# Shaping a minibinder against YtkD

A tyrosine on a helix near the end of the chain is the lone aromatic residue of this site on YtkD, an 8-oxo-dGTP diphosphatase from Betaproteobacteria. Along the same helix lie small and aliphatic side chains, with charged residues toward either end and a pair of strands alongside.

Target sequence: MNVLEDRKNERLPSDLARRATAIIEMPDGVLVTASRGGRYNLPGGKANRGELRSQALIREIREETGLRINSMLYLFDHITPFNAHKVYLCIAQGQPKPQNEIERIALVSSPDTDMDLFVEGRAILRRYARLRNEETAKGEALRALLGLARYIAKVD

Starting minibinder: MIYRIKLRVNPEKGDPIEIILINPDFKLDDKELEELLKHLEKVKKALEKYFGVPVEIEVKSKD

Co-folded model of the target and the binder:
Amino acid sequence: MNVLEDRKNERLPSDLARRATAIIEMPDGVLVTASRGGRYNLPGGKANRGELRSQALIREIREETGLRINSMLYLFDHITPFNAHKVYLCIAQGQPKPQNEIERIALVSSPDTDMDLFVEGRAILRRYARLRNEETAKGEALRALLGLARYIAKVD
Amino acid sequence: MIYRIKLRVNPEKGDPIEIILINPDFKLDDKELEELLKHLEKVKKALEKYFGVPVEIEVKSKD
């Protein structure tokens, strides 16, 4: 019996890509992005060696959309077979534009959208929607940050 | 007027606390600043409840 060979296909937590993923609420929904020929996903990316996931997220959002993050609230981890996401609610300034490898951007008002979303992004949006309605300190913080983000967009 | 606004988590607590940084400059008149501060106060109170530590709002004029 070759137990080590049987475990080769199993992903260990330390083998997962370290990703940072942003929830950016715009007036008409949450910002999602797609590369050429790709499905829509929440914006973000991998942290480089020696880079914190929060640092990676600030960099990736600027590169992908031109938006400048001015604040972040850690929401939760989302672990998949390939990725370990840290998911953040972000307040950002500027007008989003597709940049670099991003071909398209869109806004999602519901996790049940018929938009072609990656499974991971849709799952994160569903969890976010549940969290946003919670009667907890985290839910209150999230709702307060959304009010702030909407006002910043209004005066920006 | 251009205002720089920061939210600061009390650094004297022992455990790591995720810090939310507000780093942009805002061009605001007096009414807009007043309204922004109302939103920031709501955020401050909610974050203090969530983190269990003091959160401070810092506002500085650039002009």
């Amino acid at each position: 019996m070759n137990v080590l060979e049987d475990r080769k296909n199993e992903r260990l937590p330390s083998d997962l890509a370290r990703r940072a993923t942003a929830i950016i609420e715009m007036p008409d929904g949450v910002l999602v992005t797609a590369s050429r020929g790709g499905r829509y996903n929440l914006p973000g990316g991998k942290a480089n060696r020696g880079e914190l996931r929060s640092q990676a997220l600030i960099r990736e959002i600027r590169e992908e959309t031109g938006l400048r993050i001015n604040s972040m609230l850690y929401l939760f981890d989302h672990i998949t077979p390939f990725n370990a996401h840290k998911v953040y609610l972000c307040i950002a300034q500027g007008q989003p534009k597709p940049q670099n490898e991003i071909e398209r951007i869109a806004l999602v008002s519901s996790p049940d959208t018929d938009m072609d979303l990656f499974v991971e992004g849709r799952a994160i949006l569903r969890r976010y929607a549940r969290l946003r309605n919670e009667e907890t300190a985290k839910g209150e913080a999230l709702r307060a940050l959304l009010g702030l983000a909407r006002y910043i967009a209004k005066v920006d | 007027m251009i205002y720089r606004i920061k939210l600061r988590v009390n650094p004297e607590k022992g455990d790591p606390i995720e810090i939310i940084l507000i780093n942009p400059d805002f061009k605001l008149d007096d009414k807009e600043l007043e309204e922004l501060l109302k939103h920031l106060e709501k955020v401050k109170k909610a974050l203090e409840k969530y983190f269990g530590v003091p959160v401070e709002i810092e506002v500085k004029s650039k002009d």

The binder had 63 residues, so any higher number below belongs to the target; lower numbers are the binder's unless stated otherwise. At the outset, its helix lay along the target's, with Glu35, Leu36 and His39 around Tyr151, Leu40 and Val43 against Leu148, and Lys49 in a salt bridge with Glu140. Each round made swaps in the parent sequence, the best design up to that point. All structures, gains, losses and ties described here were computed, not measured.

## Round 1: I20S and E32Q

For I20S with E32Q, the predicted result was a gain in binding over the parent sequence, and both swaps were kept. Ile20 had only grazed Ser71, whereas Ser20 formed a backbone hydrogen bond with it. Gln32 retained the backbone hydrogen bond to Tyr151 but lost contact with Val155. A closer approach to the target strand may have helped, though neither swap was tested alone.

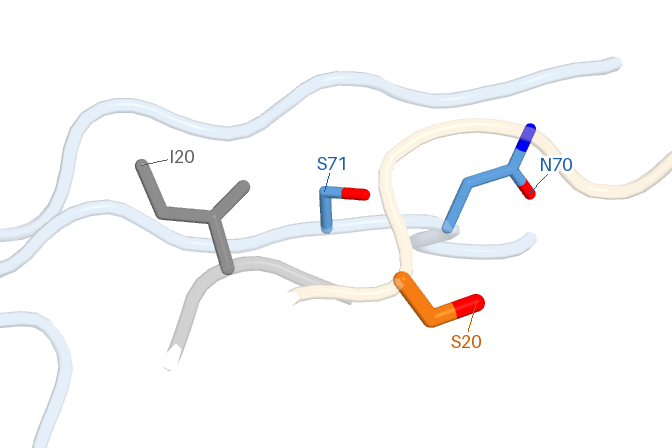
I20S near target Asn70 and Ser71, with the old binder laid onto the new pose, the old side chain gray, the new one orange and target residues blue. The close-ups each come from a single predicted structure, whose polar contacts are dashed; only those that persist from model to model count as bonds in the text.

## Round 2: Y50L

The Y50L variant's modelled affinity was higher than that of the parent sequence, so Leu50 stayed. Like the tyrosine, it rested against Ala137 and Lys138, while elsewhere Leu21 lost contact with Leu148. The contacts did not explain the gain; perhaps a compact aliphatic group better suited the alanine methyl and the lysine's hydrocarbon stem.

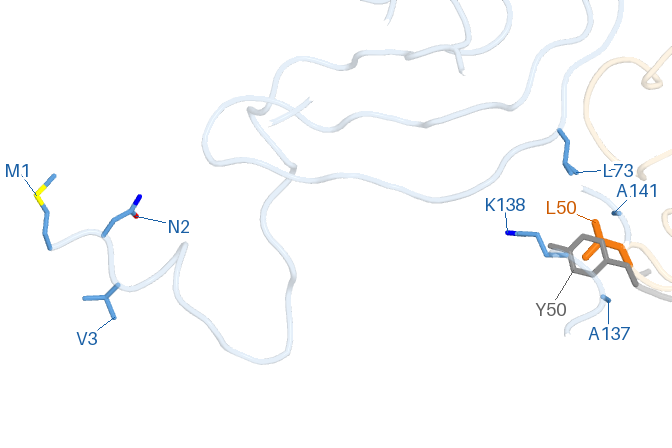
Y50L beside target Leu73, Ala137, Lys138 and Ala141.

## Round 3: F26L and D63N

With F26L and D63N, the binder was predicted to bind about as strongly as the parent sequence, which stood. Leu26 kept Val155 as a partner and traded Ile152 for Asp156, which also gained a hydrogen bond from Asn23. Residue 63 had no lasting contact in either form.

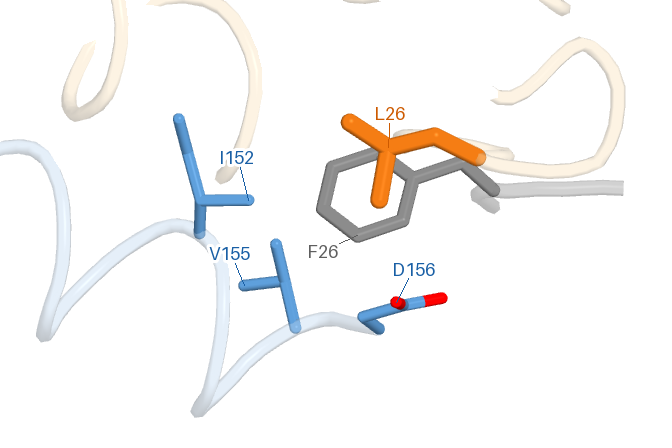
F26L beside target Ile152, Val155 and Asp156.

## Round 4: F26Y and E35Y

Introduced together, F26Y and E35Y were a large setback for computed binding and were discarded. Phe26 had lain against Ile152 and Val155, and Glu35 against Tyr151. The variant could not be placed reliably on the target, so no new contacts were available to explain the loss.

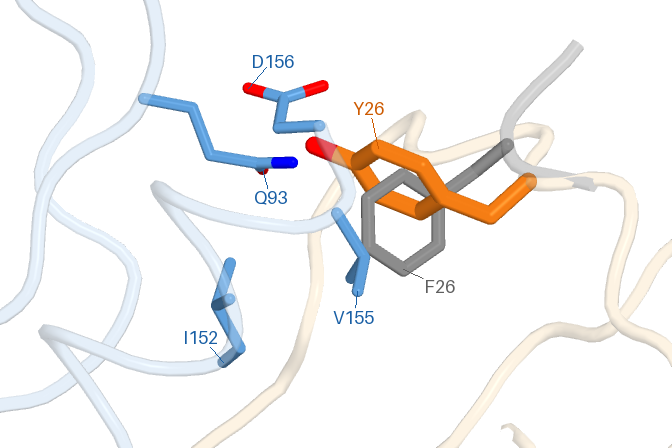
F26Y, with the variant laid onto the earlier pose, near target Gln93, Ile152, Val155 and Asp156.

## Round 5: I22P and F26L

With I22P and F26L adopted, the target was expected to be held more tightly, and both entered the parent sequence. The binder shifted: Pro22 settled against Ile91, where Ile22 had merely brushed Gln93, and Leu26 met Ile152 and Asp156 instead of Ile152 and Val155. Ser20 reached Asn70, Ile19 left Ser71, and both Ile19 and Phe51 found the target's Leu4. Proline restricts the backbone and may have set the loop favorably, but it was not tested alone.

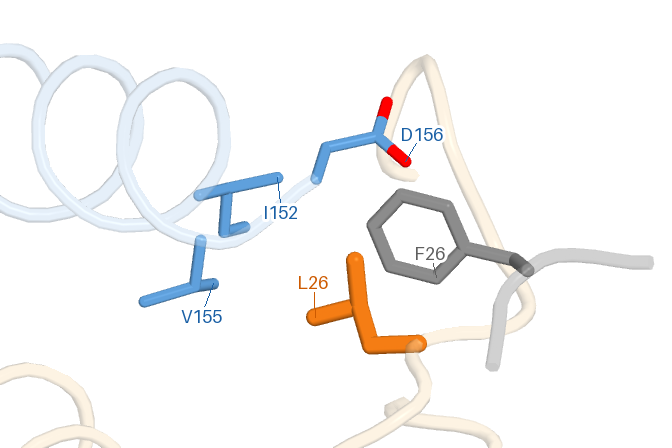
F26L with target Ile152, Val155 and Asp156.

## Round 6: L26W and L50H

Pairing L26W with L50H gave a large predicted loss relative to the parent sequence, and neither was kept. Trp26 touched Ile152 and exchanged Asp156 for Val155, while His50 retained leucine's partners. Ile19 regained Ser71, but Ser20 and Pro22 lost their hold on the target strands. The bulky indole may have displaced the loop, or polar histidine may have suited position 50 poorly.

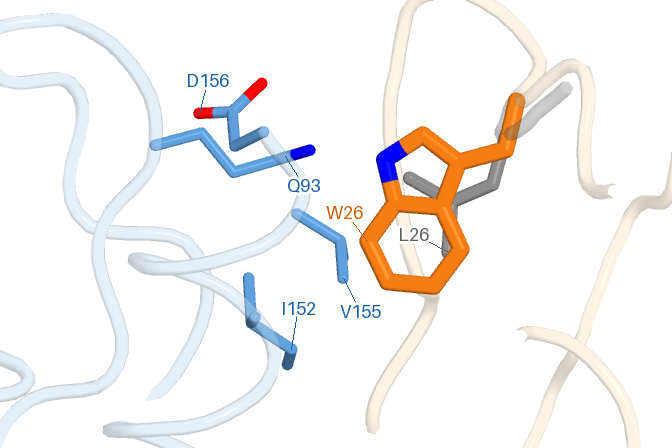
L26W near target Ile152, Val155 and Asp156, with the old binder laid onto the new pose.

## Round 7: H39S and A46Y

Computed affinity for the H39S and A46Y variant was far lower, leaving the parent sequence unchanged. His39 had covered Gly147, Leu148 and Tyr151, and Ala46 had fitted against Glu140 and Ala141. No trustworthy pose emerged, so a gap at 39 and crowding at 46 remained conjectures.

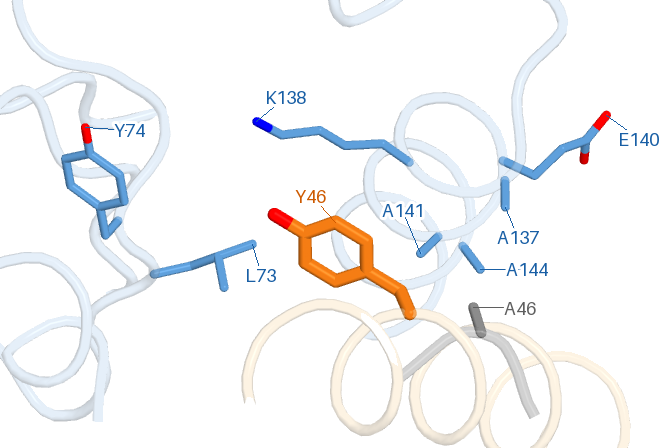
A46Y among target Ala137, Glu140, Ala141 and Ala144.

## Round 8: S20I and Q32E

The variant carrying S20I and Q32E was modelled to bind about as well as the parent sequence, so Ser20 and Gln32 remained. Ile20 only skimmed the target, without the bond to Ser71; Glu32 matched glutamine's contacts; and His39 slipped off Gly147. Undoing the first round thus cost little, suggesting that the value of swaps can depend on the surrounding sequence.

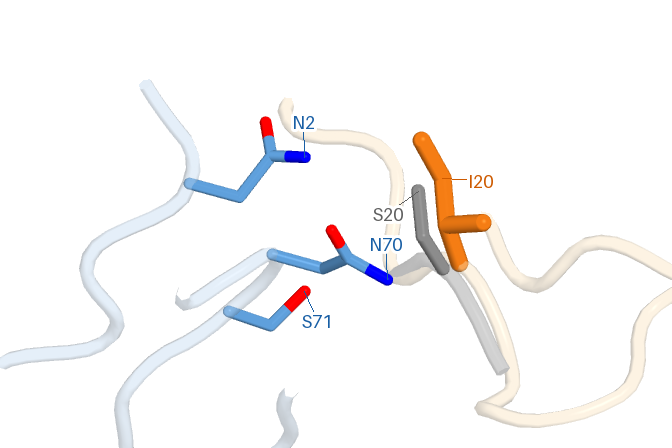
S20I near target Asn2, Asn70 and Ser71.

## Round 9: I19T and L36K

In this binder, I19T and L36K were a severe setback for predicted binding and were dropped. Ile19 had touched the target's Leu4, and Leu36 had leaned on Tyr151. Both swaps put polar groups at hydrophobic contacts, a plausible cost, although the variant's placement was too uncertain to check it.

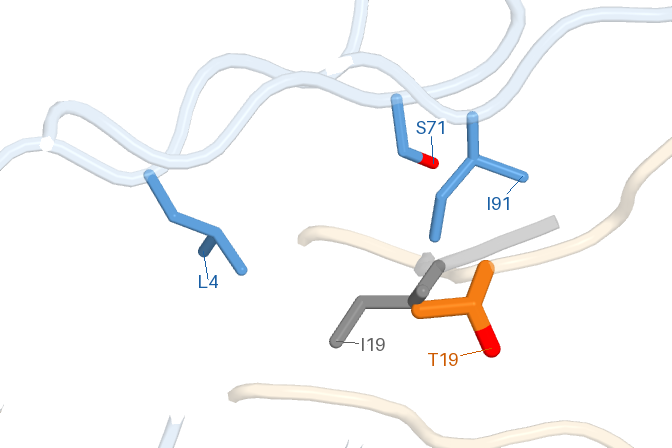
I19T, with the variant laid onto the earlier pose, near target Leu4, Ser71 and Ile91.

## Round 10: P22L and K49V

Had P22L and K49V been adopted, the predicted hold on the target would have been weaker, so the parent sequence stood. Leu22 gave up Ile91 and scarcely reached Asn70. Val49 could not form the salt bridge to Glu140 and only grazed Ala137. Ser20 also lost its strand contacts, and Phe51 left the target's Asp6. Either a looser loop or the missing charge could have been responsible.

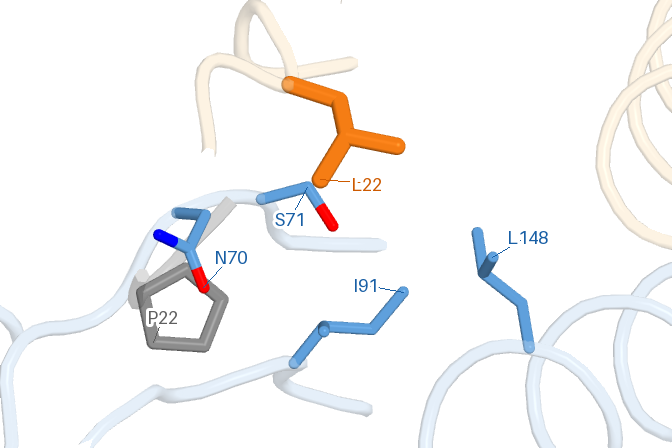
P22L near target Asn70, Ser71 and Ile91, with the old binder laid onto the new pose.

## Round 11: P54E

For P54E, the computed result was near parity with the parent sequence, and Pro54 stayed. Neither side chain engaged the target steadily, consistent with a loop position outside the interface.

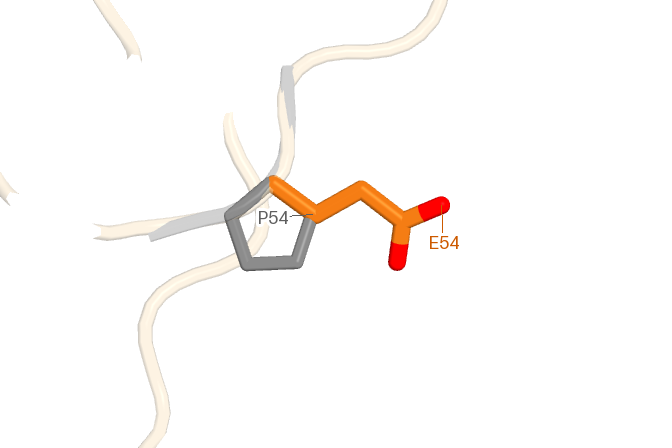
P54E, with no target residue close enough to draw.

## Round 12: L21F and L40I

Predicted affinity was higher with L21F and L40I, and both were carried forward. Leu21 had contacted only Ile152, but Phe21 spread across Ile91, Leu148, Ala149 and Ile152. Ile40 kept leucine's contact with Leu148. Ile5 reached Ile152, Ile19 moved from the target's Leu4 to Ser71, Ser20 traded Asn70 for another hydrogen bond to Ser71, and Pro22 left Ile91. The ring plausibly filled a hydrophobic hollow between strand and helix, though the gain belonged to the pair.

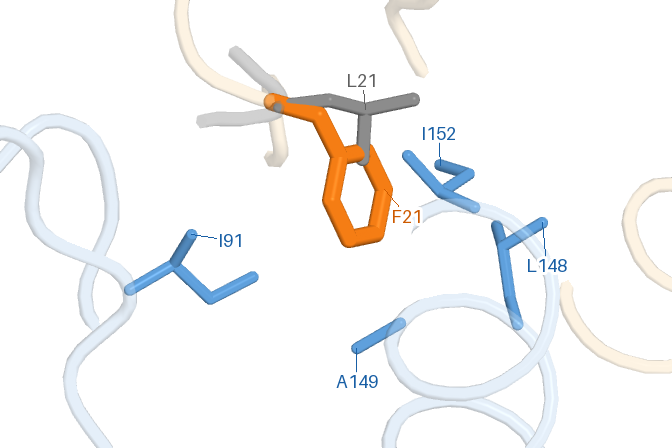
L21F among target Ile91, Leu148, Ala149 and Ile152.

## Round 13: S20N and D25K

The S20N and D25K variant was expected to bind about as strongly as the parent sequence and was not adopted. Asn20 preserved the backbone hydrogen bond to Ser71 but not serine's additional one, which therefore seemed dispensable. Residue 25 hardly met Asp156, whichever charge it carried.

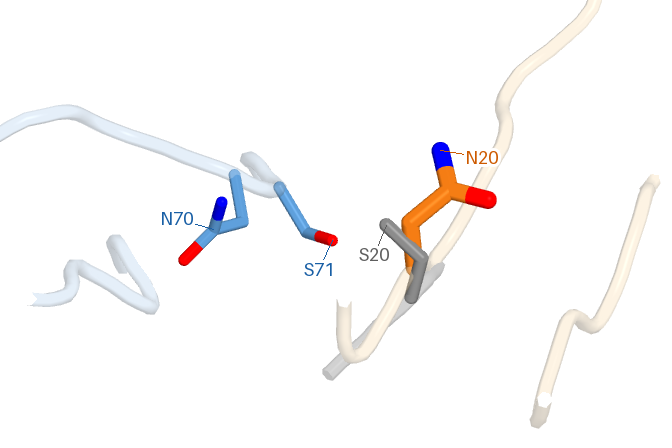
S20N beside target Asn70 and Ser71.

## Round 14: N23D and F51S

Together, N23D and F51S set modelled binding back sharply and were rejected. Asp23 turned a glancing contact with Gln93 into a backbone hydrogen bond, but Ser51 lost phenylalanine's contact with Leu73. Ser20's bonds to Ser71 disappeared, as did Ile5's contact with Ile152. Removing a large hydrophobic group may have unsettled the interface, though the new charge could also have contributed.

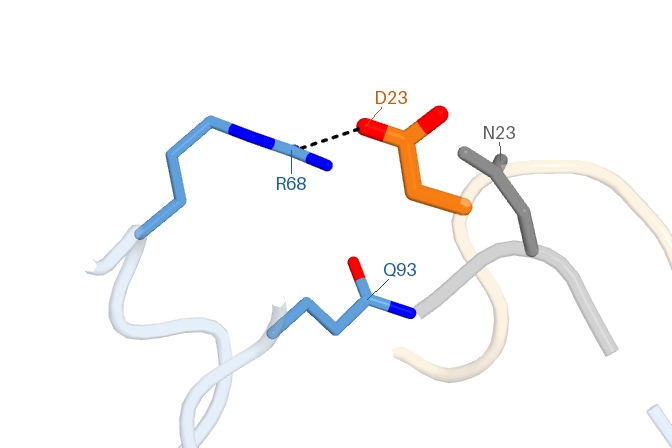
N23D near target Arg68 and Gln93.

## Round 15: L50K

With L50K in place, the target was predicted to be held far more weakly, so Leu50 remained. Lys50 still lay against Ala137 and Lys138. Ile19 gained Leu145, while Ser20 lost a hydrogen bond to Ser71 and His39 lost Gly147. A positive charge beside Lys138 was probably unfavorable, and a preference for nonpolar side chains here would also fit the tyrosine and histidine results.

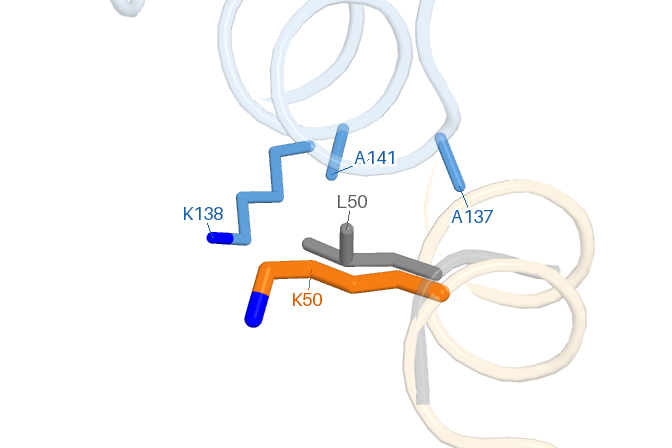
L50K near target Ala137, Lys138 and Ala141, with the old binder laid onto the new pose.

## Round 16: I19F and H39Y

Combining I19F with H39Y gave a computed gain over the parent sequence, and both were kept. Phe19 extended isoleucine's contact with Ser71 to Leu73 and Leu145, while Tyr39 covered the same residues as histidine. Phe21 also reached Leu145, Glu35 hydrogen-bonded to Tyr151, and Ser20's side chain turned from Ser71 to the backbone of Asn70. Fuller burial of the target's leucines may have helped, but the swaps' effects could not be separated.

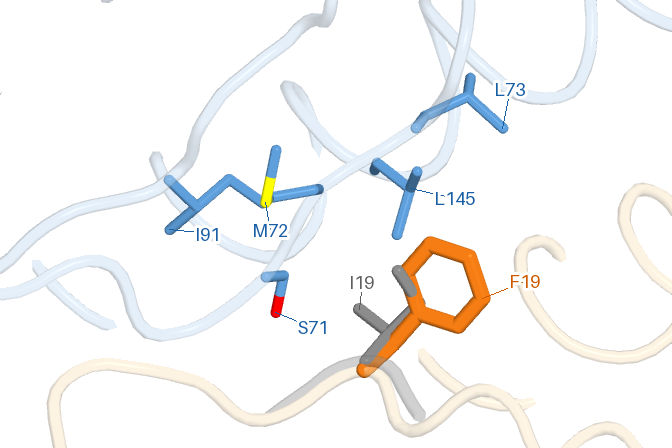
I19F among target Ser71, Leu73, Ile91 and Leu145.

## What this target wants from a binder

The design from round 16 was the best overall, with a confidently modelled interface and far better predicted binding than the start.

Final sequence: MIYRIKLRVNPEKGDPIEFSFPNPDLKLDDKQLEELLKYIEKVKKALEKLFGVPVEIEVKSKD

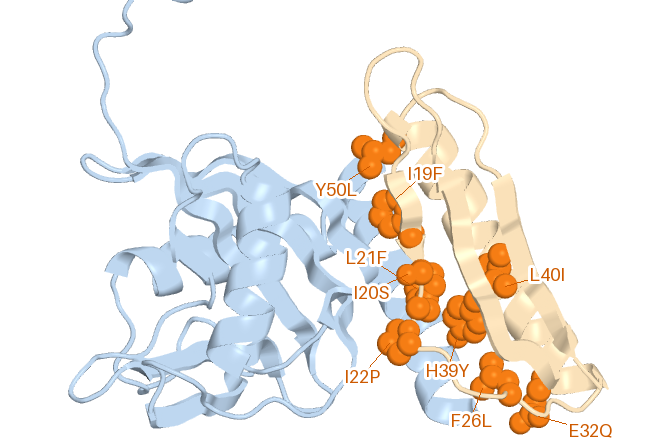
The final complex, with the target pale blue, the binder pale orange and side chains that differ from the start as orange spheres.

The predictions favored hydrophobic bulk between the target's strands and helix, supplied by the binder's Phe19 and Phe21. Position 20 tolerated several side chains, with serine hydrogen-bonding to the strand, and the favored loop carried Pro22 near Ile91 and Leu26 near Val155. These residues arrived in paired swaps, so their individual worth remained uncertain.

Along the binder's helix, the preferred design surrounded Tyr151 with Gln32, Glu35, Leu36 and Tyr39, and covered Leu148 with aliphatic Ile40 and Val43. It kept a small residue at 46, a positive charge at 49 opposite Glu140, and phenylalanine at 51. The clearest single preference was for leucine at 50, where lysine was the residue to avoid. With the caution owed to paired swaps, the predictions also argued against polar replacements at 19, 36 and 51, tyrosine or tryptophan at 26, tyrosine at 35 or 46, and shrinking 39 to serine.